A tryptophan, flanked by other aromatic residues and by charged side chains, marks this largely helical site on the target, a bacterial PIN domain ribonuclease of the VapC toxin family.

Target sequence: MTENTFVDTNIFVYFRDSADESKQTIASECLSKLWENKTGYISTQVLNEYFVTVTKKIRIPLSTSDAWSDIEELEKWNPVNMNFDLLKTAYQAISTYSLSWWDALIIAAANVCGCKSILSEDFSTEKDYFGIKVINPFVS

Starting minibinder, 64 residues: MTERERNMKWLMYLARMVMKVASEEDKREFVRQMREIVEEYGDIDVIIKKGQNLAMRFLFRAGR

In silico complex, binder last:
Amino acid sequence: MTENTFVDTNIFVYFRDSADESKQTIASECLSKLWENKTGYISTQVLNEYFVTVTKKIRIPLSTSDAWSDIEELEKWNPVNMNFDLLKTAYQAISTYSLSWWDALIIAAANVCGCKSILSEDFSTEKDYFGIKVINPFVS
Amino acid sequence: MTERERNMKWLMYLARMVMKVASEEDKREFVRQMREIVEEYGDIDVIIKKGQNLAMRFLFRAGR
Repeated sequence: MTENTFVDTNIFVYFRDSADESKQTIASECLSKLWENKTGYISTQVLNEYFVTVTKKIRIPLSTSDAWSDIEELEKWNPVNMNFDLLKTAYQAISTYSLSWWDALIIAAANVCGCKSILSEDFSTEKDYFGIKVINPFVS
Repeated sequence: MTERERNMKWLMYLARMVMKVASEEDKREFVRQMREIVEEYGDIDVIIKKGQNLAMRFLFRAGR
């Protein structure tokens, strides 16, 4: 059963990046379940990080027009806006848990949209944050 | 397996996923735009890459 899931930037980047076929396949499998169930959630931070990463950082960069087309389609997911209330929630998270600021913002966004899970490579998968489970699909 | 064969297999995977998760309207539009790409470009490697990009956009759209 798939629950409401917040999708971190690296999942979309691996899906788009042909340089790592193994991670691309794993990311595509994760995303296909979210597409089938309409259970994926994102934030404007994810959109910003995605654009920079796919146009500047991956081995075979996308054109800015291709990256922008992706952003236009992802906007239809109604991304959580990064506002001051989210910053306050992120601050409470770092007061409670050992998190980087950027990870605390992800937790805050996932919390606001009622997600039960976060799909990400870069989080500890062994901790629950405000009842939100972090899942790294690239580890067994 | 050659790089072209691998890239074609990836395109076919993405296209099958579009046909599985997209709305009926989006399925028709995807097919129409894929046909335009095939008709416009003569280089098979260009067609495959443009098709992959097209399919990925339709999949992102299907997430809502």

The binder meets that tryptophan, target Trp35, with helices 1 and 3. All structures and binding effects here are computed, not measured. Each design makes one replacement in the current lead, initially the starting binder, and is compared with it.

## Design 1: position 21

Binder Val21, in helix 1, rests against target Trp35 and Glu36. What does p.Val21Gly mean for binding?

Result: A large predicted decline. The binder cannot be placed reliably, perhaps because glycine both removes packing surface and loosens the helix.

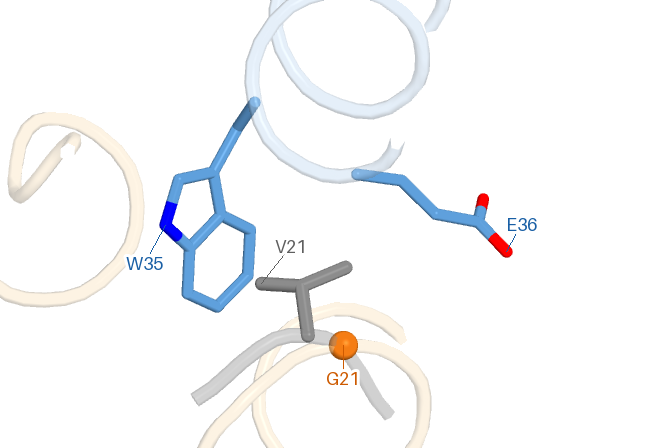
Close-up of p.Val21Gly, with the old side chain gray, the new residue orange, and target Trp35 and Glu36 blue. The close-ups each come from a single predicted structure, whose polar contacts are dashed; the text goes by what most predictions agree on, which may be fewer bonds.

## Design 2: position 61

Binder Arg61, in helix 3, forms a salt bridge with target Glu73, near the positive Lys76. Does p.Arg61Lys improve recognition?

Result: No, predicted recognition worsens. Lysine still touches Glu73 and stays near Lys76, but loses the bridge, suggesting that arginine's reach and geometry matter.

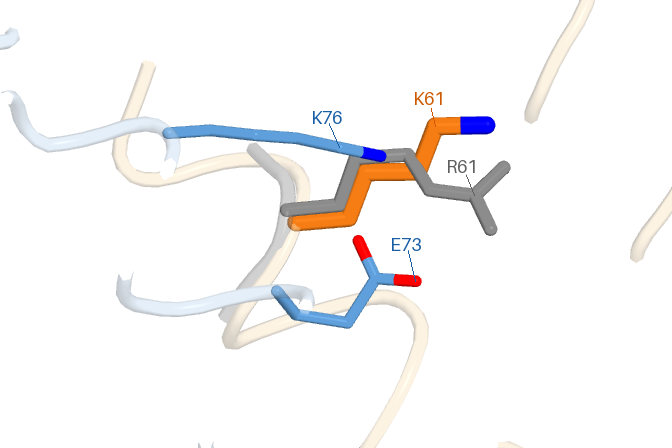
The p.Arg61Lys replacement beside target Glu73 and Lys76.

## Design 3: position 56

Binder Met56, in helix 3, lies against target Phe15 and Arg16. Does binding get worse or better with p.Met56Ala?

Result: Better, as modelled, and this becomes the current lead. Alanine keeps both partners, so methionine's flexible bulk may be unnecessary here.

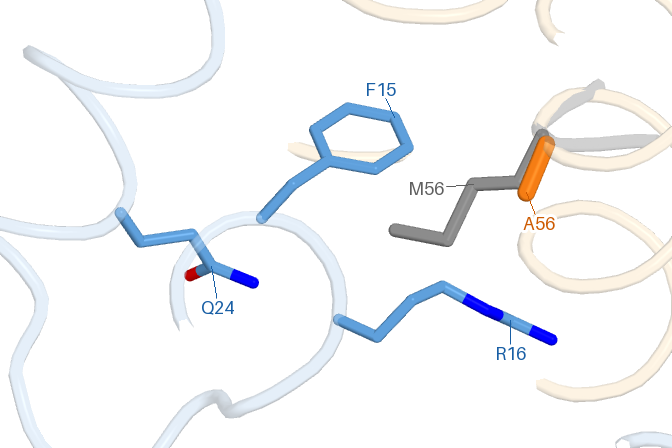
The p.Met56Ala replacement with target Phe15, Arg16 and Gln24.

## Design 4: position 61

Binder Arg61 still pairs with target Glu73. What follows from p.Arg61Tyr?

Result: A steep predicted decline, with no dependable bound arrangement. Neutral tyrosine cannot form the salt bridge, a likely cause.

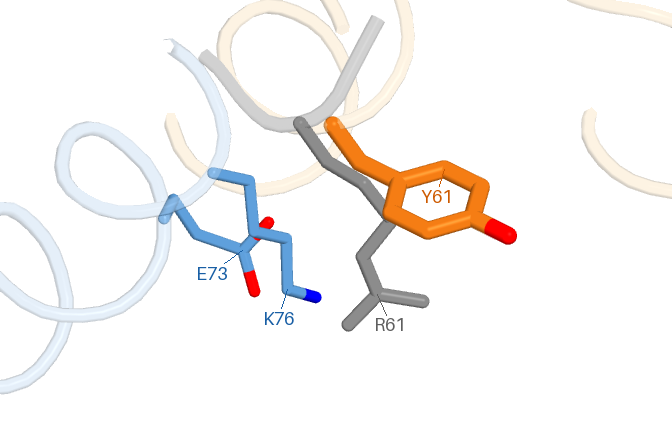
The p.Arg61Tyr replacement near target Glu73 and Lys76.

## Design 5: position 64

Binder Arg64, in the terminal loop, touches target Lys76 despite their like charges. Does p.Arg64Leu confer improved recognition?

Result: No, computed recognition is far worse. No trustworthy complex emerges, and the contact with Lys76 does not explain why.

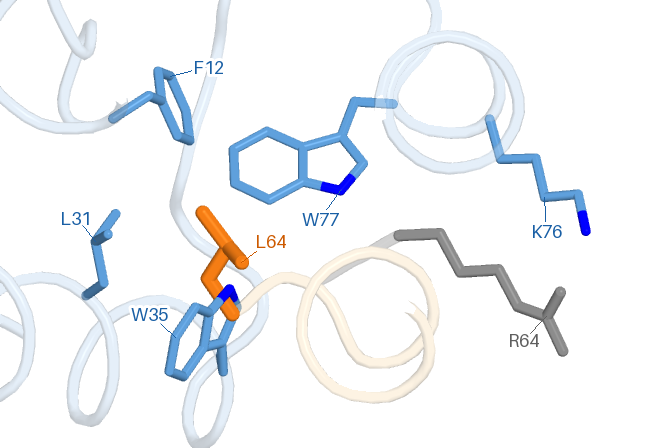
The p.Arg64Leu variant overlaid on the earlier pose, near target Trp35, Lys76 and Trp77.

## Design 6: position 13

Binder Tyr13, in helix 1, touches and hydrogen-bonds to target Ser28. Is binding worse or better with p.Tyr13Lys?

Result: Better, by prediction, and the replacement is kept. Lysine only grazes target Thr25, Ser28 and Glu29, while binder Trp10 and Met17 gain contact with Ser28. Removing the ring may let these neighbours settle, and a positive charge may suit Glu29.

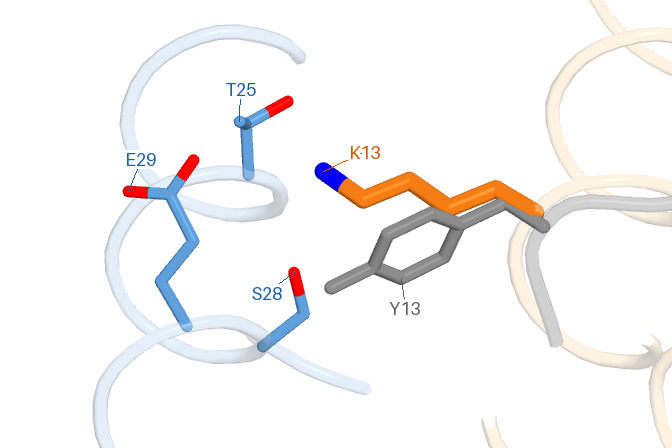
The p.Tyr13Lys replacement with target Thr25, Ser28 and Glu29.

## Design 7: position 64

In the new lead, binder Arg64 remains against target Lys76. What does p.Arg64Leu do in this setting?

Result: Another large predicted decline, again without a reliable placement. The repeat suggests that the loss does not depend on binder position 13.

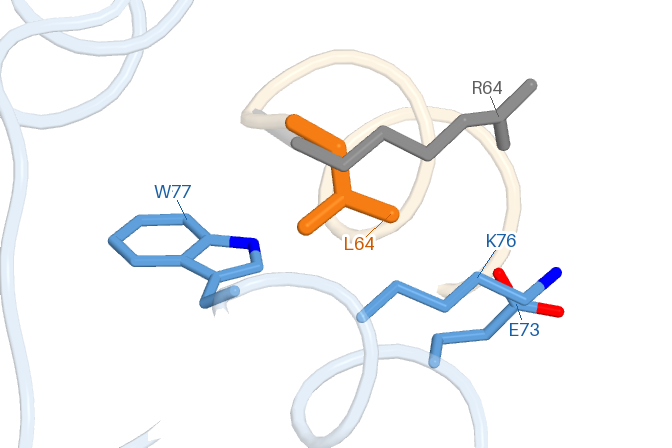
The p.Arg64Leu replacement beside target Glu73, Lys76 and Trp77.

## Design 8: position 17

Binder Met17, in helix 1, contacts target Ser28 and Trp35. Does p.Met17Leu improve recognition?

Result: No; predicted recognition is about the same, and methionine stays. Leucine meets target Ser32 instead. Binder Arg64 gains target Trp77 and the Lys38 backbone while binder Ala56 loses target Phe15, changes that may cancel.

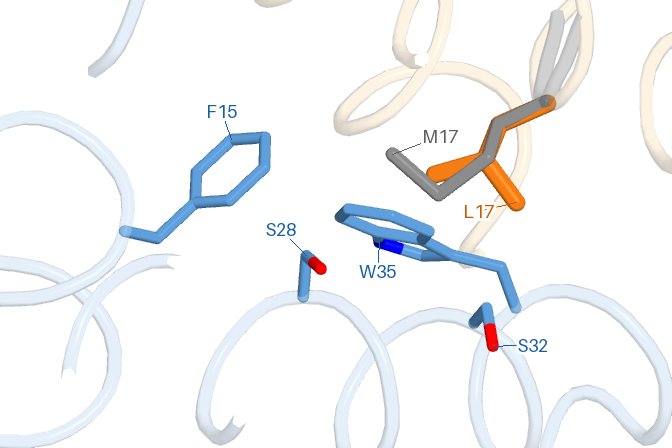
The p.Met17Leu replacement among target Ser28, Ser32 and Trp35.

## Design 9: position 57

Binder Arg57, in helix 3, makes a salt bridge to target Asp66 and touches Ser69. Does p.Arg57Lys weaken or strengthen binding?

Result: Neither, as modelled, so arginine remains. Lysine shifts to target Glu73, possibly offsetting the lost contacts, including that of binder Ala56 with target Phe15.

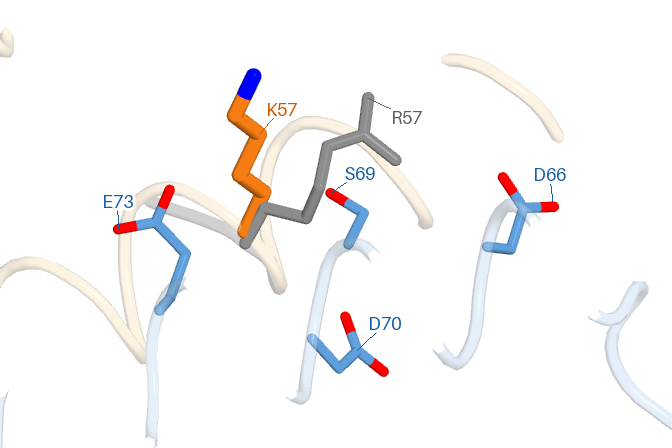
The p.Arg57Lys replacement with target Asp66, Ser69 and Glu73.

## Design 10: position 60

Binder Phe60, in helix 3, nestles among target Phe12, Phe15, Arg16, Trp35, Asp70 and Leu74, its backbone hydrogen-bonded to Trp77. What is the consequence of p.Phe60Val?

Result: A sharp decline in predicted binding. Valine keeps the backbone bond but reaches only target Glu73, Leu74 and Trp77. Target Trp35 also loses its packing with binder Val21 and its hydrogen bond with binder Leu59. Valine probably underfills the pocket.

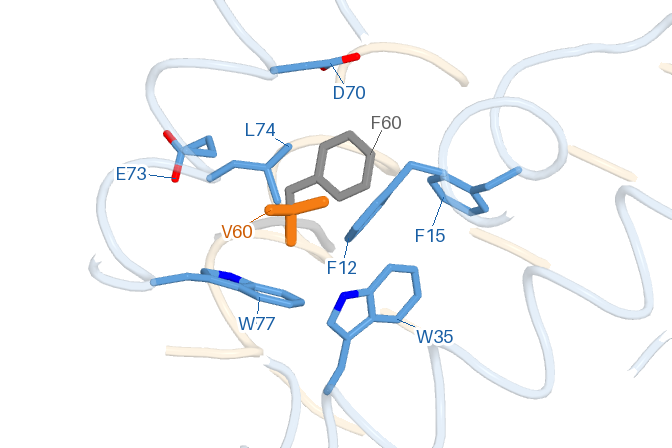
The p.Phe60Val replacement among target Phe12, Phe15, Trp35, Leu74 and Trp77.

## Design 11: position 53

Binder Asn53, in helix 3, hydrogen-bonds to target Arg16 and Asp66. Does p.Asn53Ser aid recognition?

Result: No, modelled recognition worsens. Serine holds only Asp66, apparently too short to span both, although binder Arg64 gains target Trp77.

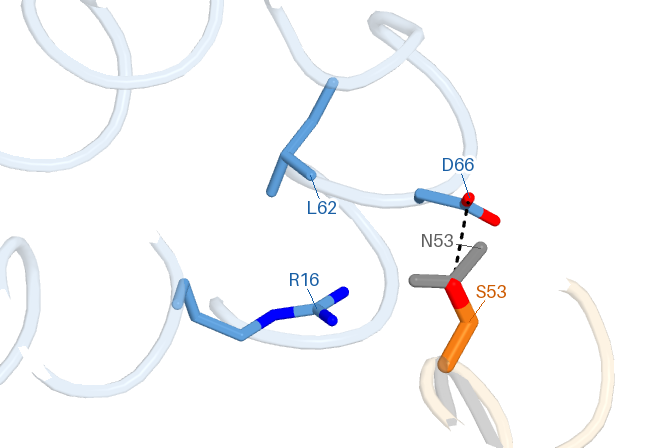
The p.Asn53Ser replacement near target Arg16 and Asp66.

## Design 12: position 53

Binder Asn53 still links target Arg16 and Asp66. Does binding get worse or better with p.Asn53Glu?

Result: Far worse, by prediction. Glutamate forms a salt bridge with Arg16 but presses against the negative Asp66, and contacts shift elsewhere. Repulsion plausibly outweighs the new attraction.

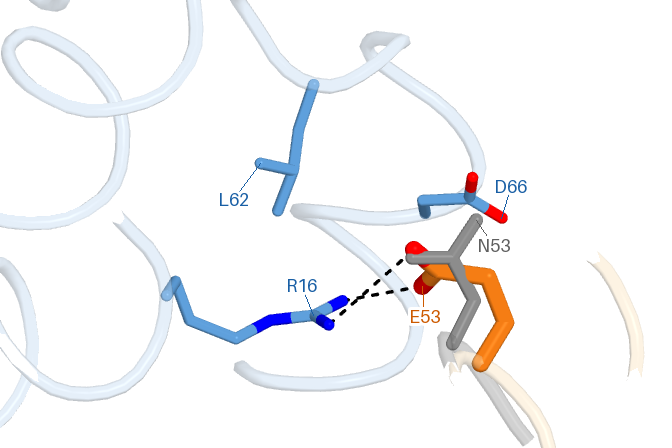
The p.Asn53Glu replacement with target Arg16 and Asp66.

## Design 13: position 60

Binder Phe60 occupies the pocket lined by target Phe12, Phe15 and Trp35. How does p.Phe60Tyr affect binding?

Result: A predicted improvement, making this the current lead. The ring keeps most of its partners and adds a hydrogen bond to target Tyr50. That seems to outweigh losing binder Lys20's salt bridge to target Glu36 and binder Val21's contact with target Trp35.

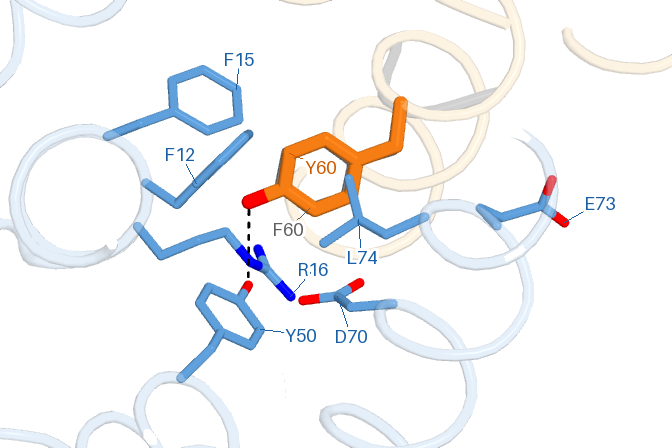
The p.Phe60Tyr replacement among target Phe12, Phe15, Tyr50 and Asp70.

## Design 14: position 14

Binder Leu14, in helix 1, leans on target Phe15. Does p.Leu14Tyr improve recognition?

Result: No, predicted recognition falls sharply. The binder finds no convincing position, perhaps because the larger ring crowds this spot.

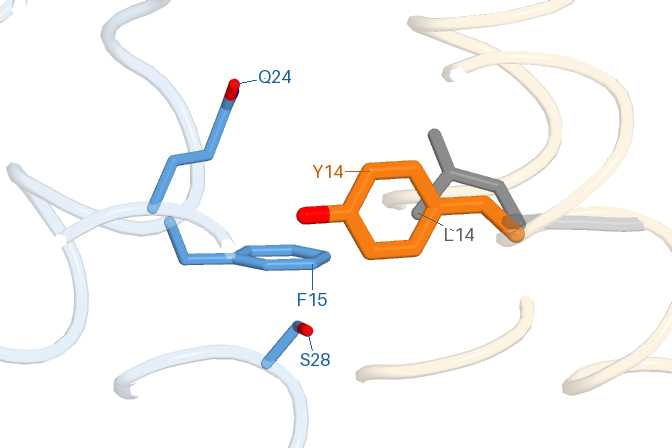
The p.Leu14Tyr variant overlaid on the earlier pose, with target Phe15, Gln24 and Ser28.

## Design 15: position 22

Binder Ala22, in the loop after helix 1, has no lasting target contact. Is binding worse or better with p.Ala22Ser?

Result: Much worse, as computed, and the bound arrangement is uncertain. Contacts offer no explanation; the binder's own fold may be disturbed.

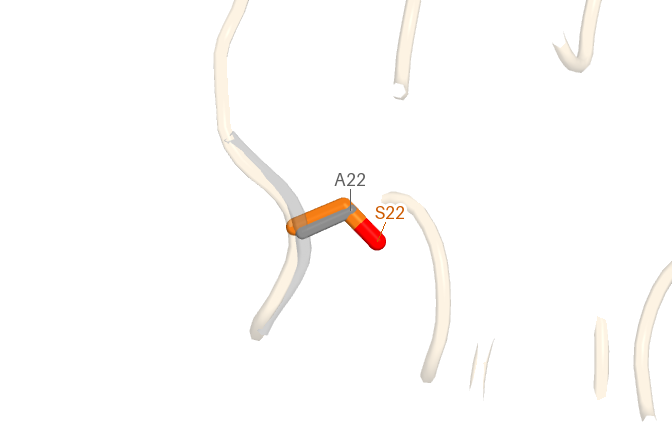
The p.Ala22Ser variant overlaid on the earlier pose, with no target residue close enough to draw.

## Design 16: position 60

Binder Tyr60 fills the aromatic pocket and hydrogen-bonds to target Tyr50. What follows from p.Tyr60Arg?

Result: A large predicted decline, with no reliable complex. Burying a charge among mostly nonpolar residues is probably costly, even with target Asp70 nearby.

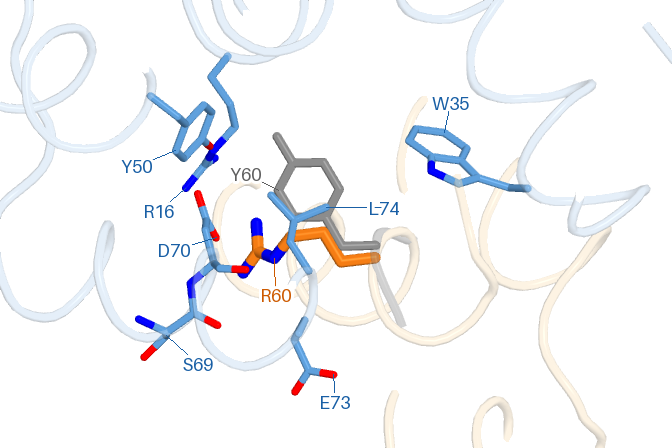
The p.Tyr60Arg variant overlaid on the earlier pose, near target Trp35, Tyr50 and Asp70.

## Design 17: position 53

Binder Asn53 retains its hydrogen bonds to target Arg16 and Asp66. Does p.Asn53Asp confer improved recognition?

Result: No, modelled recognition is far worse, and placement is doubtful. Aspartate keeps the shape but trades a hydrogen-bond donor for a negative charge, which probably repels Asp66.

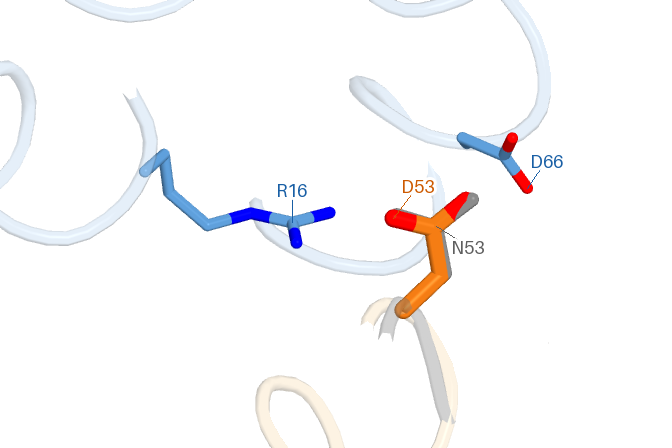
The p.Asn53Asp variant overlaid on the earlier pose, beside target Arg16 and Asp66.

## Design 18: position 49

Binder Lys49, in helix 3, just brushes target Ile60. Does p.Lys49Ser weaken or strengthen binding?

Result: Neither, by prediction, and lysine stays. Serine makes no persistent contact, but there is apparently little to lose.

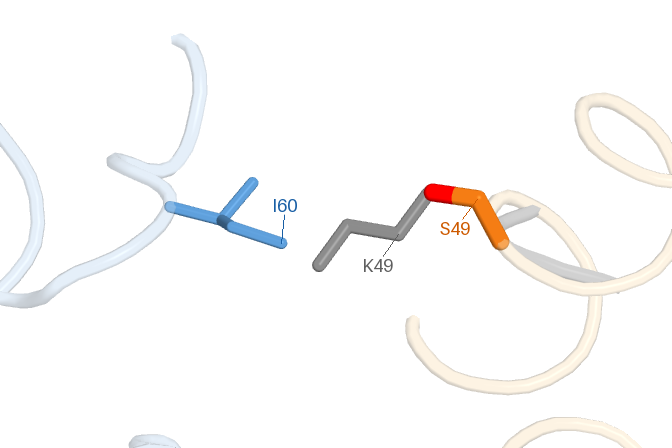
The p.Lys49Ser replacement near target Ile60.

## Design 19: position 61

Binder Arg61 keeps its salt bridge to target Glu73, beside Lys76. What does p.Arg61Ile mean for binding?

Result: A steep predicted decline, without a credible bound structure. Isoleucine cannot pair with Glu73, and its branched side chain may suit the helix less well.

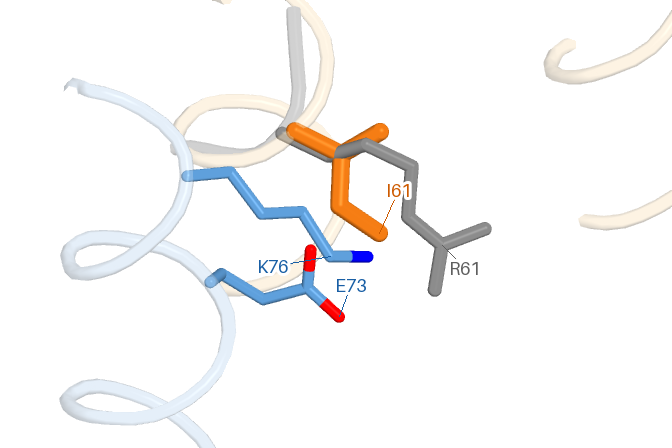
The p.Arg61Ile variant overlaid on the earlier pose, with target Glu73 and Lys76.

## The final design

The best design combines p.Met56Ala, p.Tyr13Lys and p.Phe60Tyr and is predicted to bind far better than the start. In its confidently modelled interface, binder Lys13 forms a salt bridge with target Glu29.

Final sequence: MTERERNMKWLMKLARMVMKVASEEDKREFVRQMREIVEEYGDIDVIIKKGQNLAARFLYRAGR

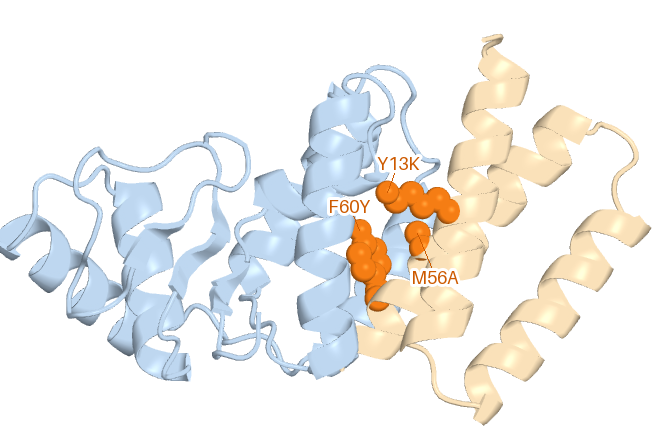
The final complex, with the target pale blue, the binder pale orange and the side chains that differ from the start as orange spheres.

The predictions favor an aromatic ring at binder position 60, especially tyrosine, which reaches target Tyr50. Along helix 3 they also favor neutral asparagine at 53 between target Arg16 and Asp66, small alanine at 56 against target Phe15, and arginine at 61 for target Glu73. On helix 1 they prefer lysine at 13, leucine at 14 and valine at 21.

Binder positions 17, 49 and 57 tolerate the replacements tried. The predictions argue against valine or arginine at 60, serine or an acid at 53, losing arginine at 61, tyrosine at 14 and glycine at 21. They also favor keeping binder Ala22 and Arg64, although their contacts do not reveal why.